A binder for this site on a thioredoxin family protein from Chitinimonas had to meet a largely polar surface. Acidic side chains lay alongside loops carrying a tyrosine, a cysteine and an arginine, and covering such groups means replacing the interactions they would otherwise make with water. All structures and binding effects described here, however plausible, were computed rather than measured.

Target sequence: MTERVLLTLFGREYCGLCQQMREELHLLAPDLNLDVIWFDIDDDDAVEARYTEMVPVLTGLGDEVICFYHLDRYKLEAYLARQSLG

Starting binder, a 91-residue helical minibinder: NIARMILNYVRRNYEAMKELMKKIGGFSEEKRERLSRLFPQMTEILGFIEEFVEELEKNGYSPELMKKIKKALRIFLRLVEFFLKVFNEPD

This is the structural model for those sequences.
Amino acid sequence: MTERVLLTLFGREYCGLCQQMREELHLLAPDLNLDVIWFDIDDDDAVEARYTEMVPVLTGLGDEVICFYHLDRYKLEAYLARQSLG
Amino acid sequence: NIARMILNYVRRNYEAMKELMKKIGGFSEEKRERLSRLFPQMTEILGFIEEFVEELEKNGYSPELMKKIKKALRIFLRLVEFFLKVFNEPD
């Protein structure tokens, strides 16, 4: 992988699971070469409707859902492996 | 005072949603799971509103705390809307 892998974390304020996954990703980002964008779903009605039952939701390219609710390191690393093969 | 009114309003709505959660036993597994993902978010938001109102009453008016309370209220009310939509959908 020649560049940092861009991920988006969808969540909301006052959501403990969301903040926990956000913090876990910040800790992993240097070692896994991640660039994690935070998106507050309450800032956009369509995004809120899409993800409110799932937050936190970690996505990659093309809005592919990597995992939701709890960080799944196995699924994250599998996604990253697929990106490096391309 | 307004902060306390908001908390009391949220508590009443929360208790109403909690009563509805007791009635979901006959729903499909999928519908129960969806409601079980929404309801705990309401519980958590109530906890934050309680914390913010307590802090505001202890330390006096704070525009920053009031802004947090109002945002938490908006999120809570949206969650109630989503919950009721799922609850009332045909199973």

Residues belong to the binder unless marked as the target's. At the start, helices 2 and 3 formed the interface. I45, F48, F52, K71, A72 and I75 gathered around target Y14, while R34, K71 and R78 formed salt bridges, and Q41, E44 and R74 made hydrogen bonds. Each design was built from the current lead, initially this binder, and compared with it.

The first design, R34K+E44V, altered two residues in helix 2. R34 had formed a salt bridge with target E53, and E44 had rested against target C15 while hydrogen-bonding to the backbone of target G16. The calculation strongly disfavored the pair and gave no reliable binding pose. Valine's side chain cannot form hydrogen bonds and lysine has less reach than arginine, so either change could have contributed.

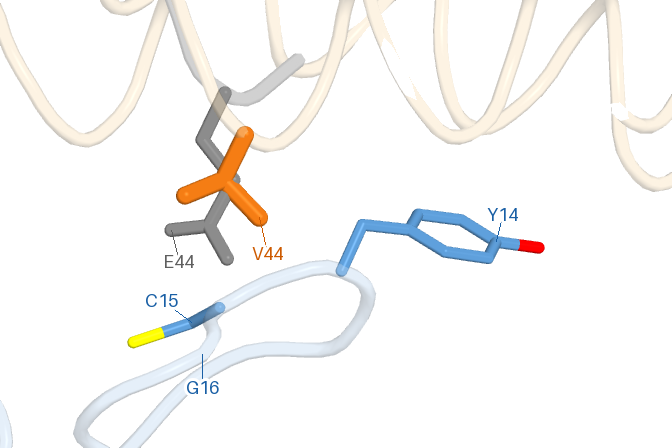
E44V beside target Y14, C15 and G16, with the old side chain in gray, the new one in orange and target residues in blue. Each close-up shows one of several predicted models, with close polar atoms joined by dashes; only those that persist from model to model count as bonds in the text.

In E15A+F82H, E15 of helix 1 had lacked a lasting target contact, whereas F82 of helix 3 had lain against target E48, A49 and T52. This design was favored and became the current lead. H82 stayed against target E48 and T52 and added a hydrogen bond to that glutamate, while A15 remained out of contact. R78 gained a salt bridge to target D45, and K71 lost its packing against target E13. Histidine plausibly suited the acidic patch better, although its effect was not isolated.

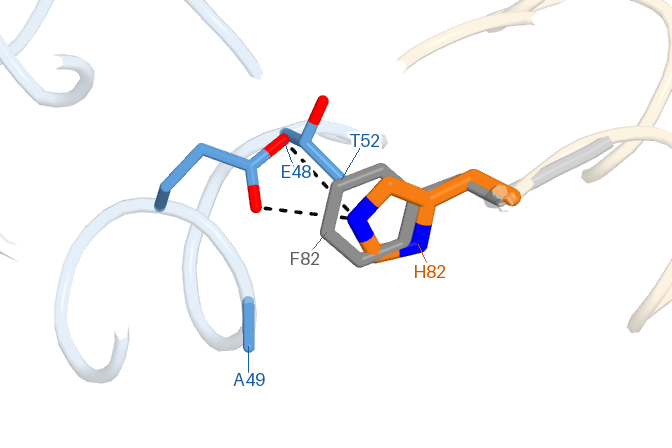
F82H with target E48, A49 and T52.

R37N+K71G replaced a helix 2 arginine that touched target E53 and a helix 3 lysine that bridged target E13 and D40 and lay against target Y14. The combination was predicted to be very harmful. The binder could not be placed with confidence, perhaps because two positive charges facing acidic residues had been removed.

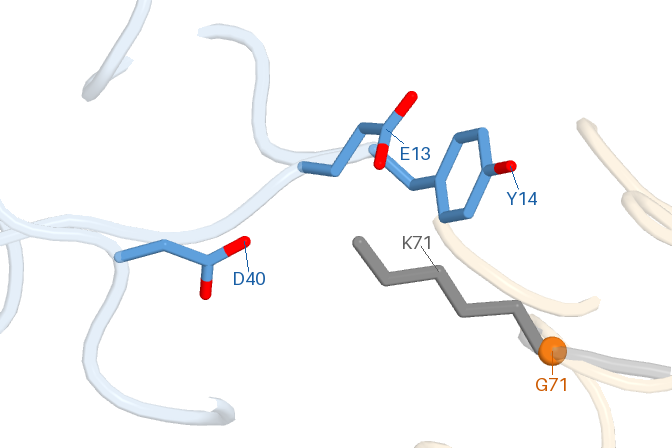
K71G laid onto the earlier pose, with target E13, Y14 and D40.

F52K+R78N came next. F52 in helix 2 had contacted target Y14, and R78 in helix 3 had paired with target D45 and E48. The design was strongly disfavored, and no dependable complex emerged. Lysine offers no aromatic face and asparagine no charge, so both regions may have suffered.

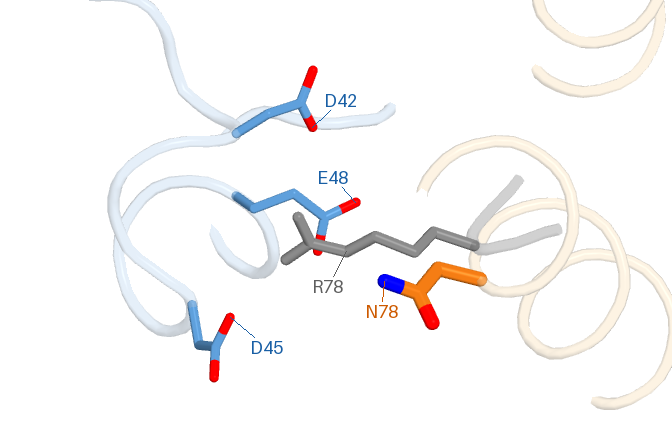
R78N with target D42, D45 and E48.

K68Y+R78M changed the same salt-bridging arginine along with K68, a helix 3 residue that only grazed target Y14. It too was predicted to be very harmful, and its pose was uncertain. Methionine keeps much of arginine's length, so the two replacements of R78 suggested a need for charge, though each came with another change.

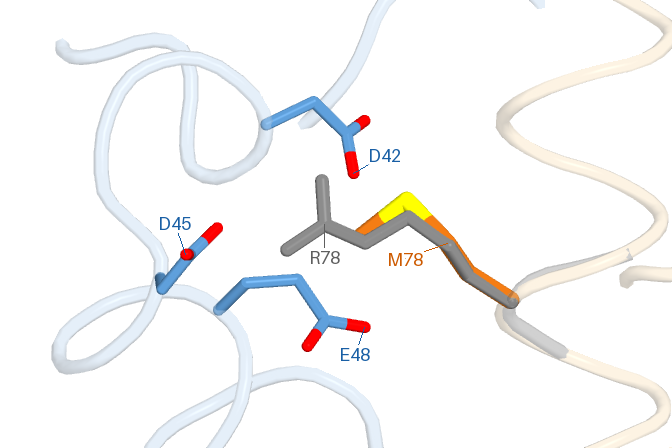
R78M superimposed on the earlier pose, near target D42, D45 and E48.

Q41S+F48L shortened two helix 2 side chains. Q41 had hydrogen-bonded to target R12 and the backbone of target T52, and F48 had pressed against target Y14. The calculation disfavored this by a wide margin. L48 still reached the tyrosine, but S41 held no stable contact, and packing was lost between R34 and target E53 and between L38 and target T52. Serine was probably too short to reach glutamine's partners.

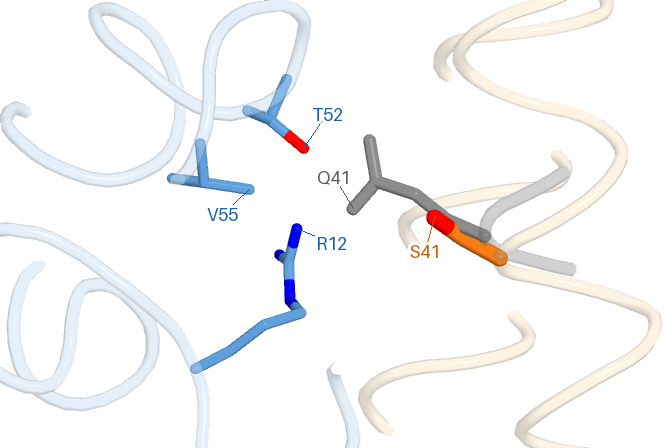
Q41S with target R12, T52 and V55.

Also in helix 2, L38Y+E44L exchanged the leucine lying against target T52 and E53 and the glutamate that met target C15 and G16. A large harmful effect was predicted, with no trustworthy pose. Tyrosine may have crowded its neighbors, and leucine, like valine earlier, could not supply the hydrogen bond to the target backbone.

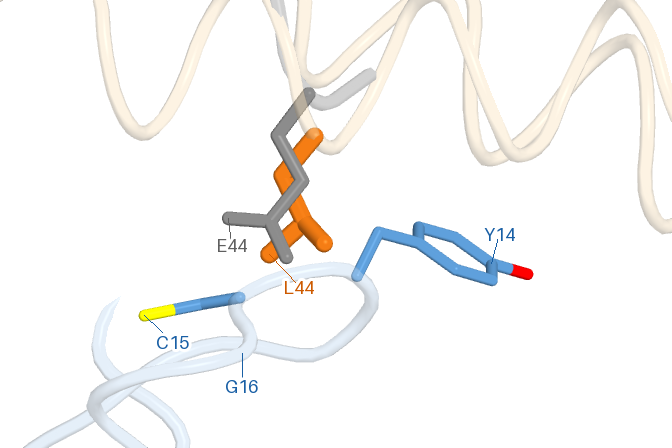
E44L laid onto the earlier pose, with target Y14, C15 and G16.

F52L+L79N involved one of the rings contacting target Y14 and a helix 3 leucine that lightly brushed target R12 and T52. The pair was heavily disfavored, leaving the binding geometry unresolved. Losing the ring could have loosened the fit around the tyrosine, while asparagine, a poor helix former, could have unsettled helix 3.

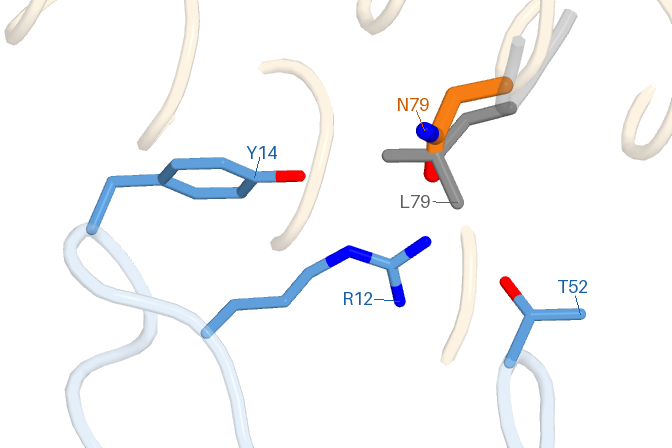
L79N with target R12, Y14 and T52.

In R34Q+A72R, the original arginine had paired with target E53, and the helix 3 alanine had sat against target Y14. The changes were predicted to be very harmful and yielded no reliable arrangement of the two proteins. Possible causes were the missing salt bridge and a long, charged side chain entering the largely nonpolar cluster around the tyrosine.

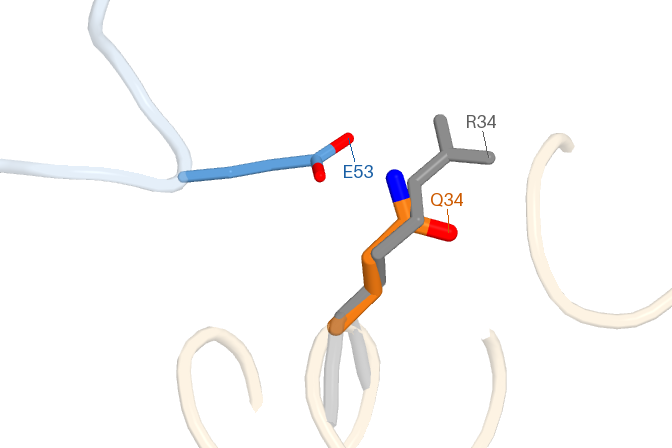
R34Q superimposed on the earlier pose, beside target E53.

R12E+V80L changed binder positions in helices 1 and 3, neither of which had made a persistent target contact. The calculation favored the design, which became the current lead. Both new residues also stayed off the target, but K71 regained its packing against target E13 and L79 settled against target R12. Direct contacts did not explain the gain, which may have come from a small adjustment of the helices.

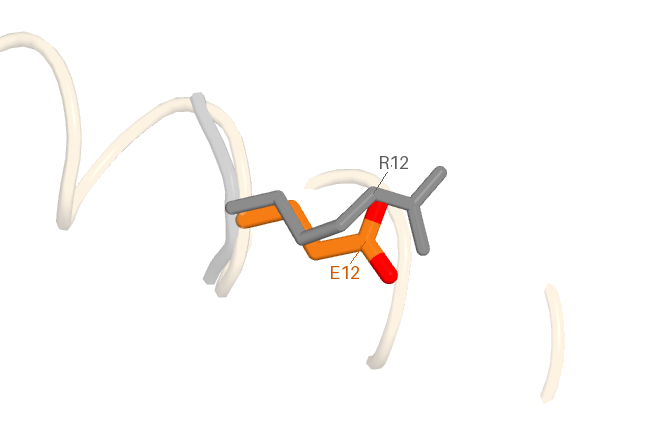
Binder change R12E, with no target residue near enough to be drawn.

R37I+A72S followed. In the current lead, R37 touched target E53 and Y69 and hydrogen-bonded to the latter, while A72 met target Y14. The pair was predicted to be harmless but no real help, and was not kept. I37 retained only the contact with target E53, and S72 scarcely reached target Y14. The packing of K71 shifted from target E13 to target Y14, and L38 lost target T52. A charge at position 37 thus appeared dispensable in this setting.

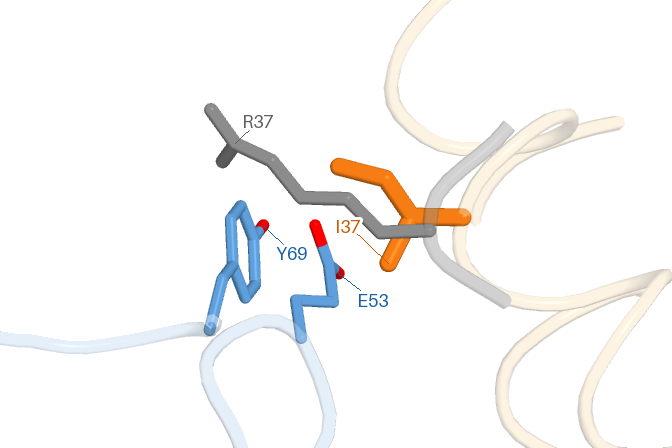
R37I with target E53 and Y69.

K70L+A72L placed two leucines in helix 3, where K70 had made no consistent target contact and A72 had touched target Y14. Predicted to be helpful, the pair was carried forward as the current lead. L72 lay against the tyrosine, and L70 stayed off the target. R74 gained a salt bridge to target D45 and H82 reached target A49, while L38, I45 and K71 lost packing against target T52, Y14 and E13, respectively. Leucine may have filled the space beside the tyrosine better, but L70 could also have contributed indirectly.

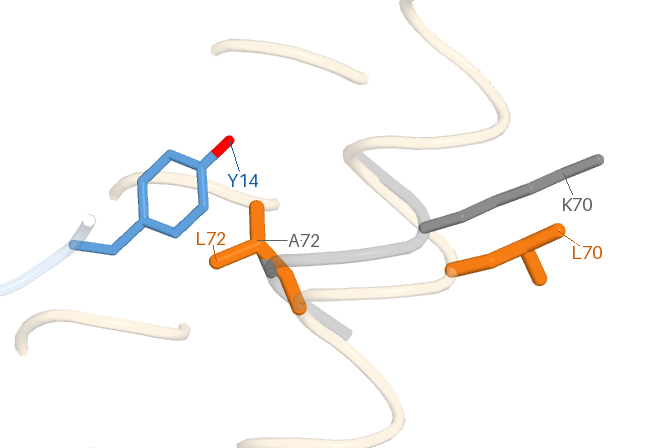
A72L and K70L with target Y14.

K71F+L72M replaced the lysine bridging target E13 and D40 and the new leucine against target Y14. The calculation strongly disfavored it and could not settle on a pose. As with glycine at position 71, removal of the charge was a likely cause, although methionine may have added to the cost.

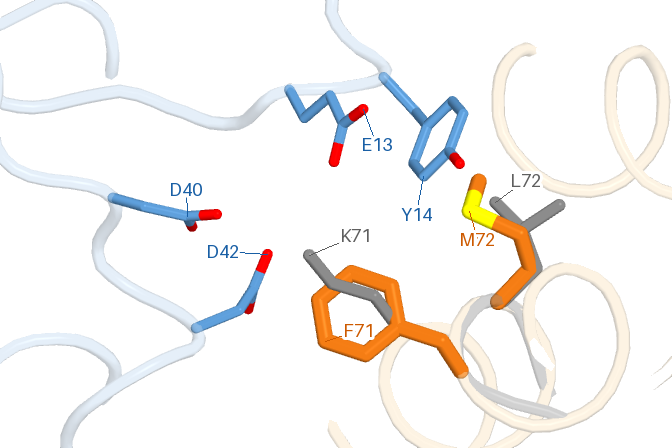
K71F and L72M laid onto the earlier pose, with target E13, Y14, D40 and D42.

In K68Y+H82N, the lysine had been in marginal contact with target Y14, and the histidine had touched target E48, A49 and T52, hydrogen-bonding to the glutamate. This design was disfavored. The binder adopted a different pose, with Y68 against target V5, L6 and L61, and N82 hydrogen-bonded to target D44 and the backbone of target D43. These contacts apparently did not compensate for leaving the earlier arrangement.

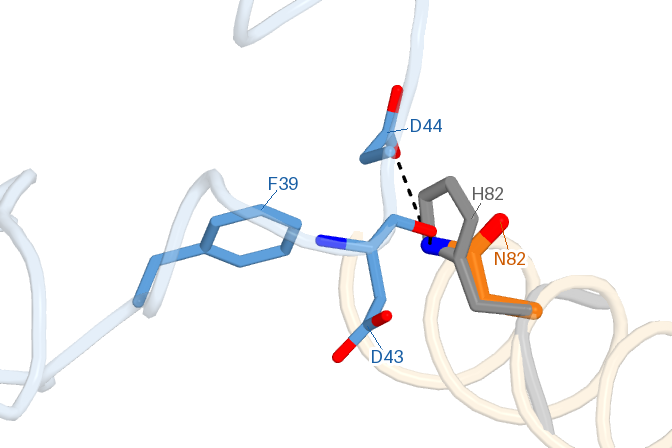
H82N with target F39, D43 and D44, the old binder laid onto the new pose.

F48L+L72M altered two side chains that both rested on target Y14. Although chemically conservative, the pair was predicted to be very harmful. Both replacements still touched the tyrosine, but F52 no longer did, K71 lost its salt bridge to target D40, and H82 lost target A49. L38 regained target T52, and R78 paired with target D42. Side-chain shape around the tyrosine probably mattered beyond hydrophobicity alone.

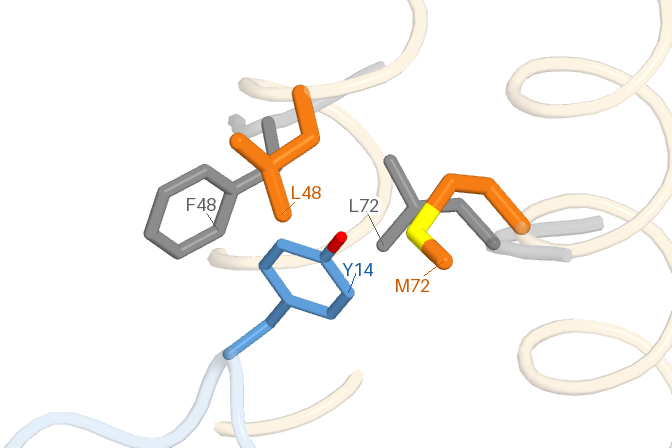
F48L and L72M with target Y14.

R34F+R74Y put aromatic rings in place of arginines that had formed salt bridges with target E53 and D45, respectively. It was strongly disfavored, and no credible pose was found. Neutral rings presumably could not replace the charge pairing at these acidic sites.

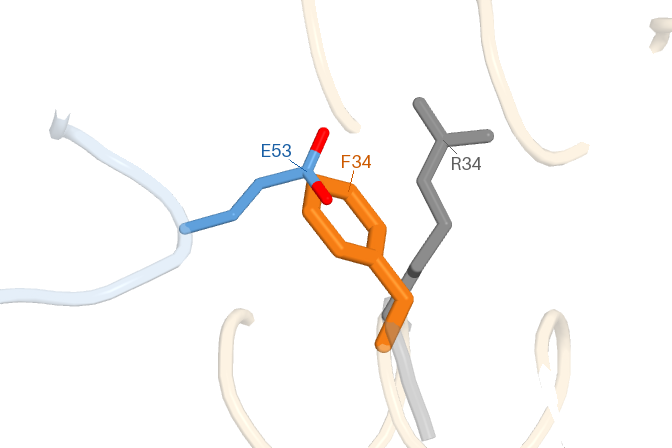
R34F superimposed on the earlier pose, beside target E53.

The best design overall carried R12E+E15A+K70L+A72L+V80L+F82H. The calculation strongly favored it over the starting binder and predicted its interface with confidence.

Final sequence: NIARMILNYVRENYAAMKELMKKIGGFSEEKRERLSRLFPQMTEILGFIEEFVEELEKNGYSPELMKKILKLLRIFLRLLEHFLKVFNEPD

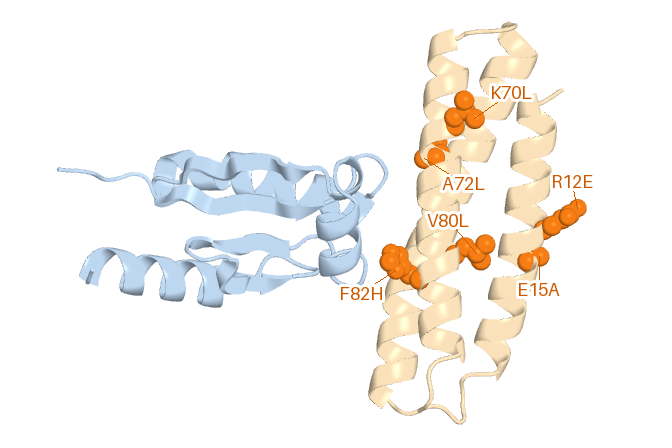
The final complex, with the target in pale blue, the binder in pale orange and side chains that differ from the start as orange spheres.

Taken together, the predictions favored a nonpolar cluster around target Y14, supplied by F48, F52 and L72, with positive charges facing the surrounding acids: R34 at target E53, K71 at target E13 and D40, R74 at target D45, and R78 at target E48. They also favored polar side chains with enough reach for specific hydrogen bonds, namely Q41 to target R12 and T52, E44 to the backbone of target G16, and H82 to target E48. L38 and I75 added packing, and position 37 tolerated isoleucine. Because the changes came in pairs, these individual roles remained inferences. The calculations weighed against designs that neutralized the salt-bridging residues, shortened Q41, made position 44 nonpolar, removed the rings at positions 48 or 52, or put arginine or methionine at position 72.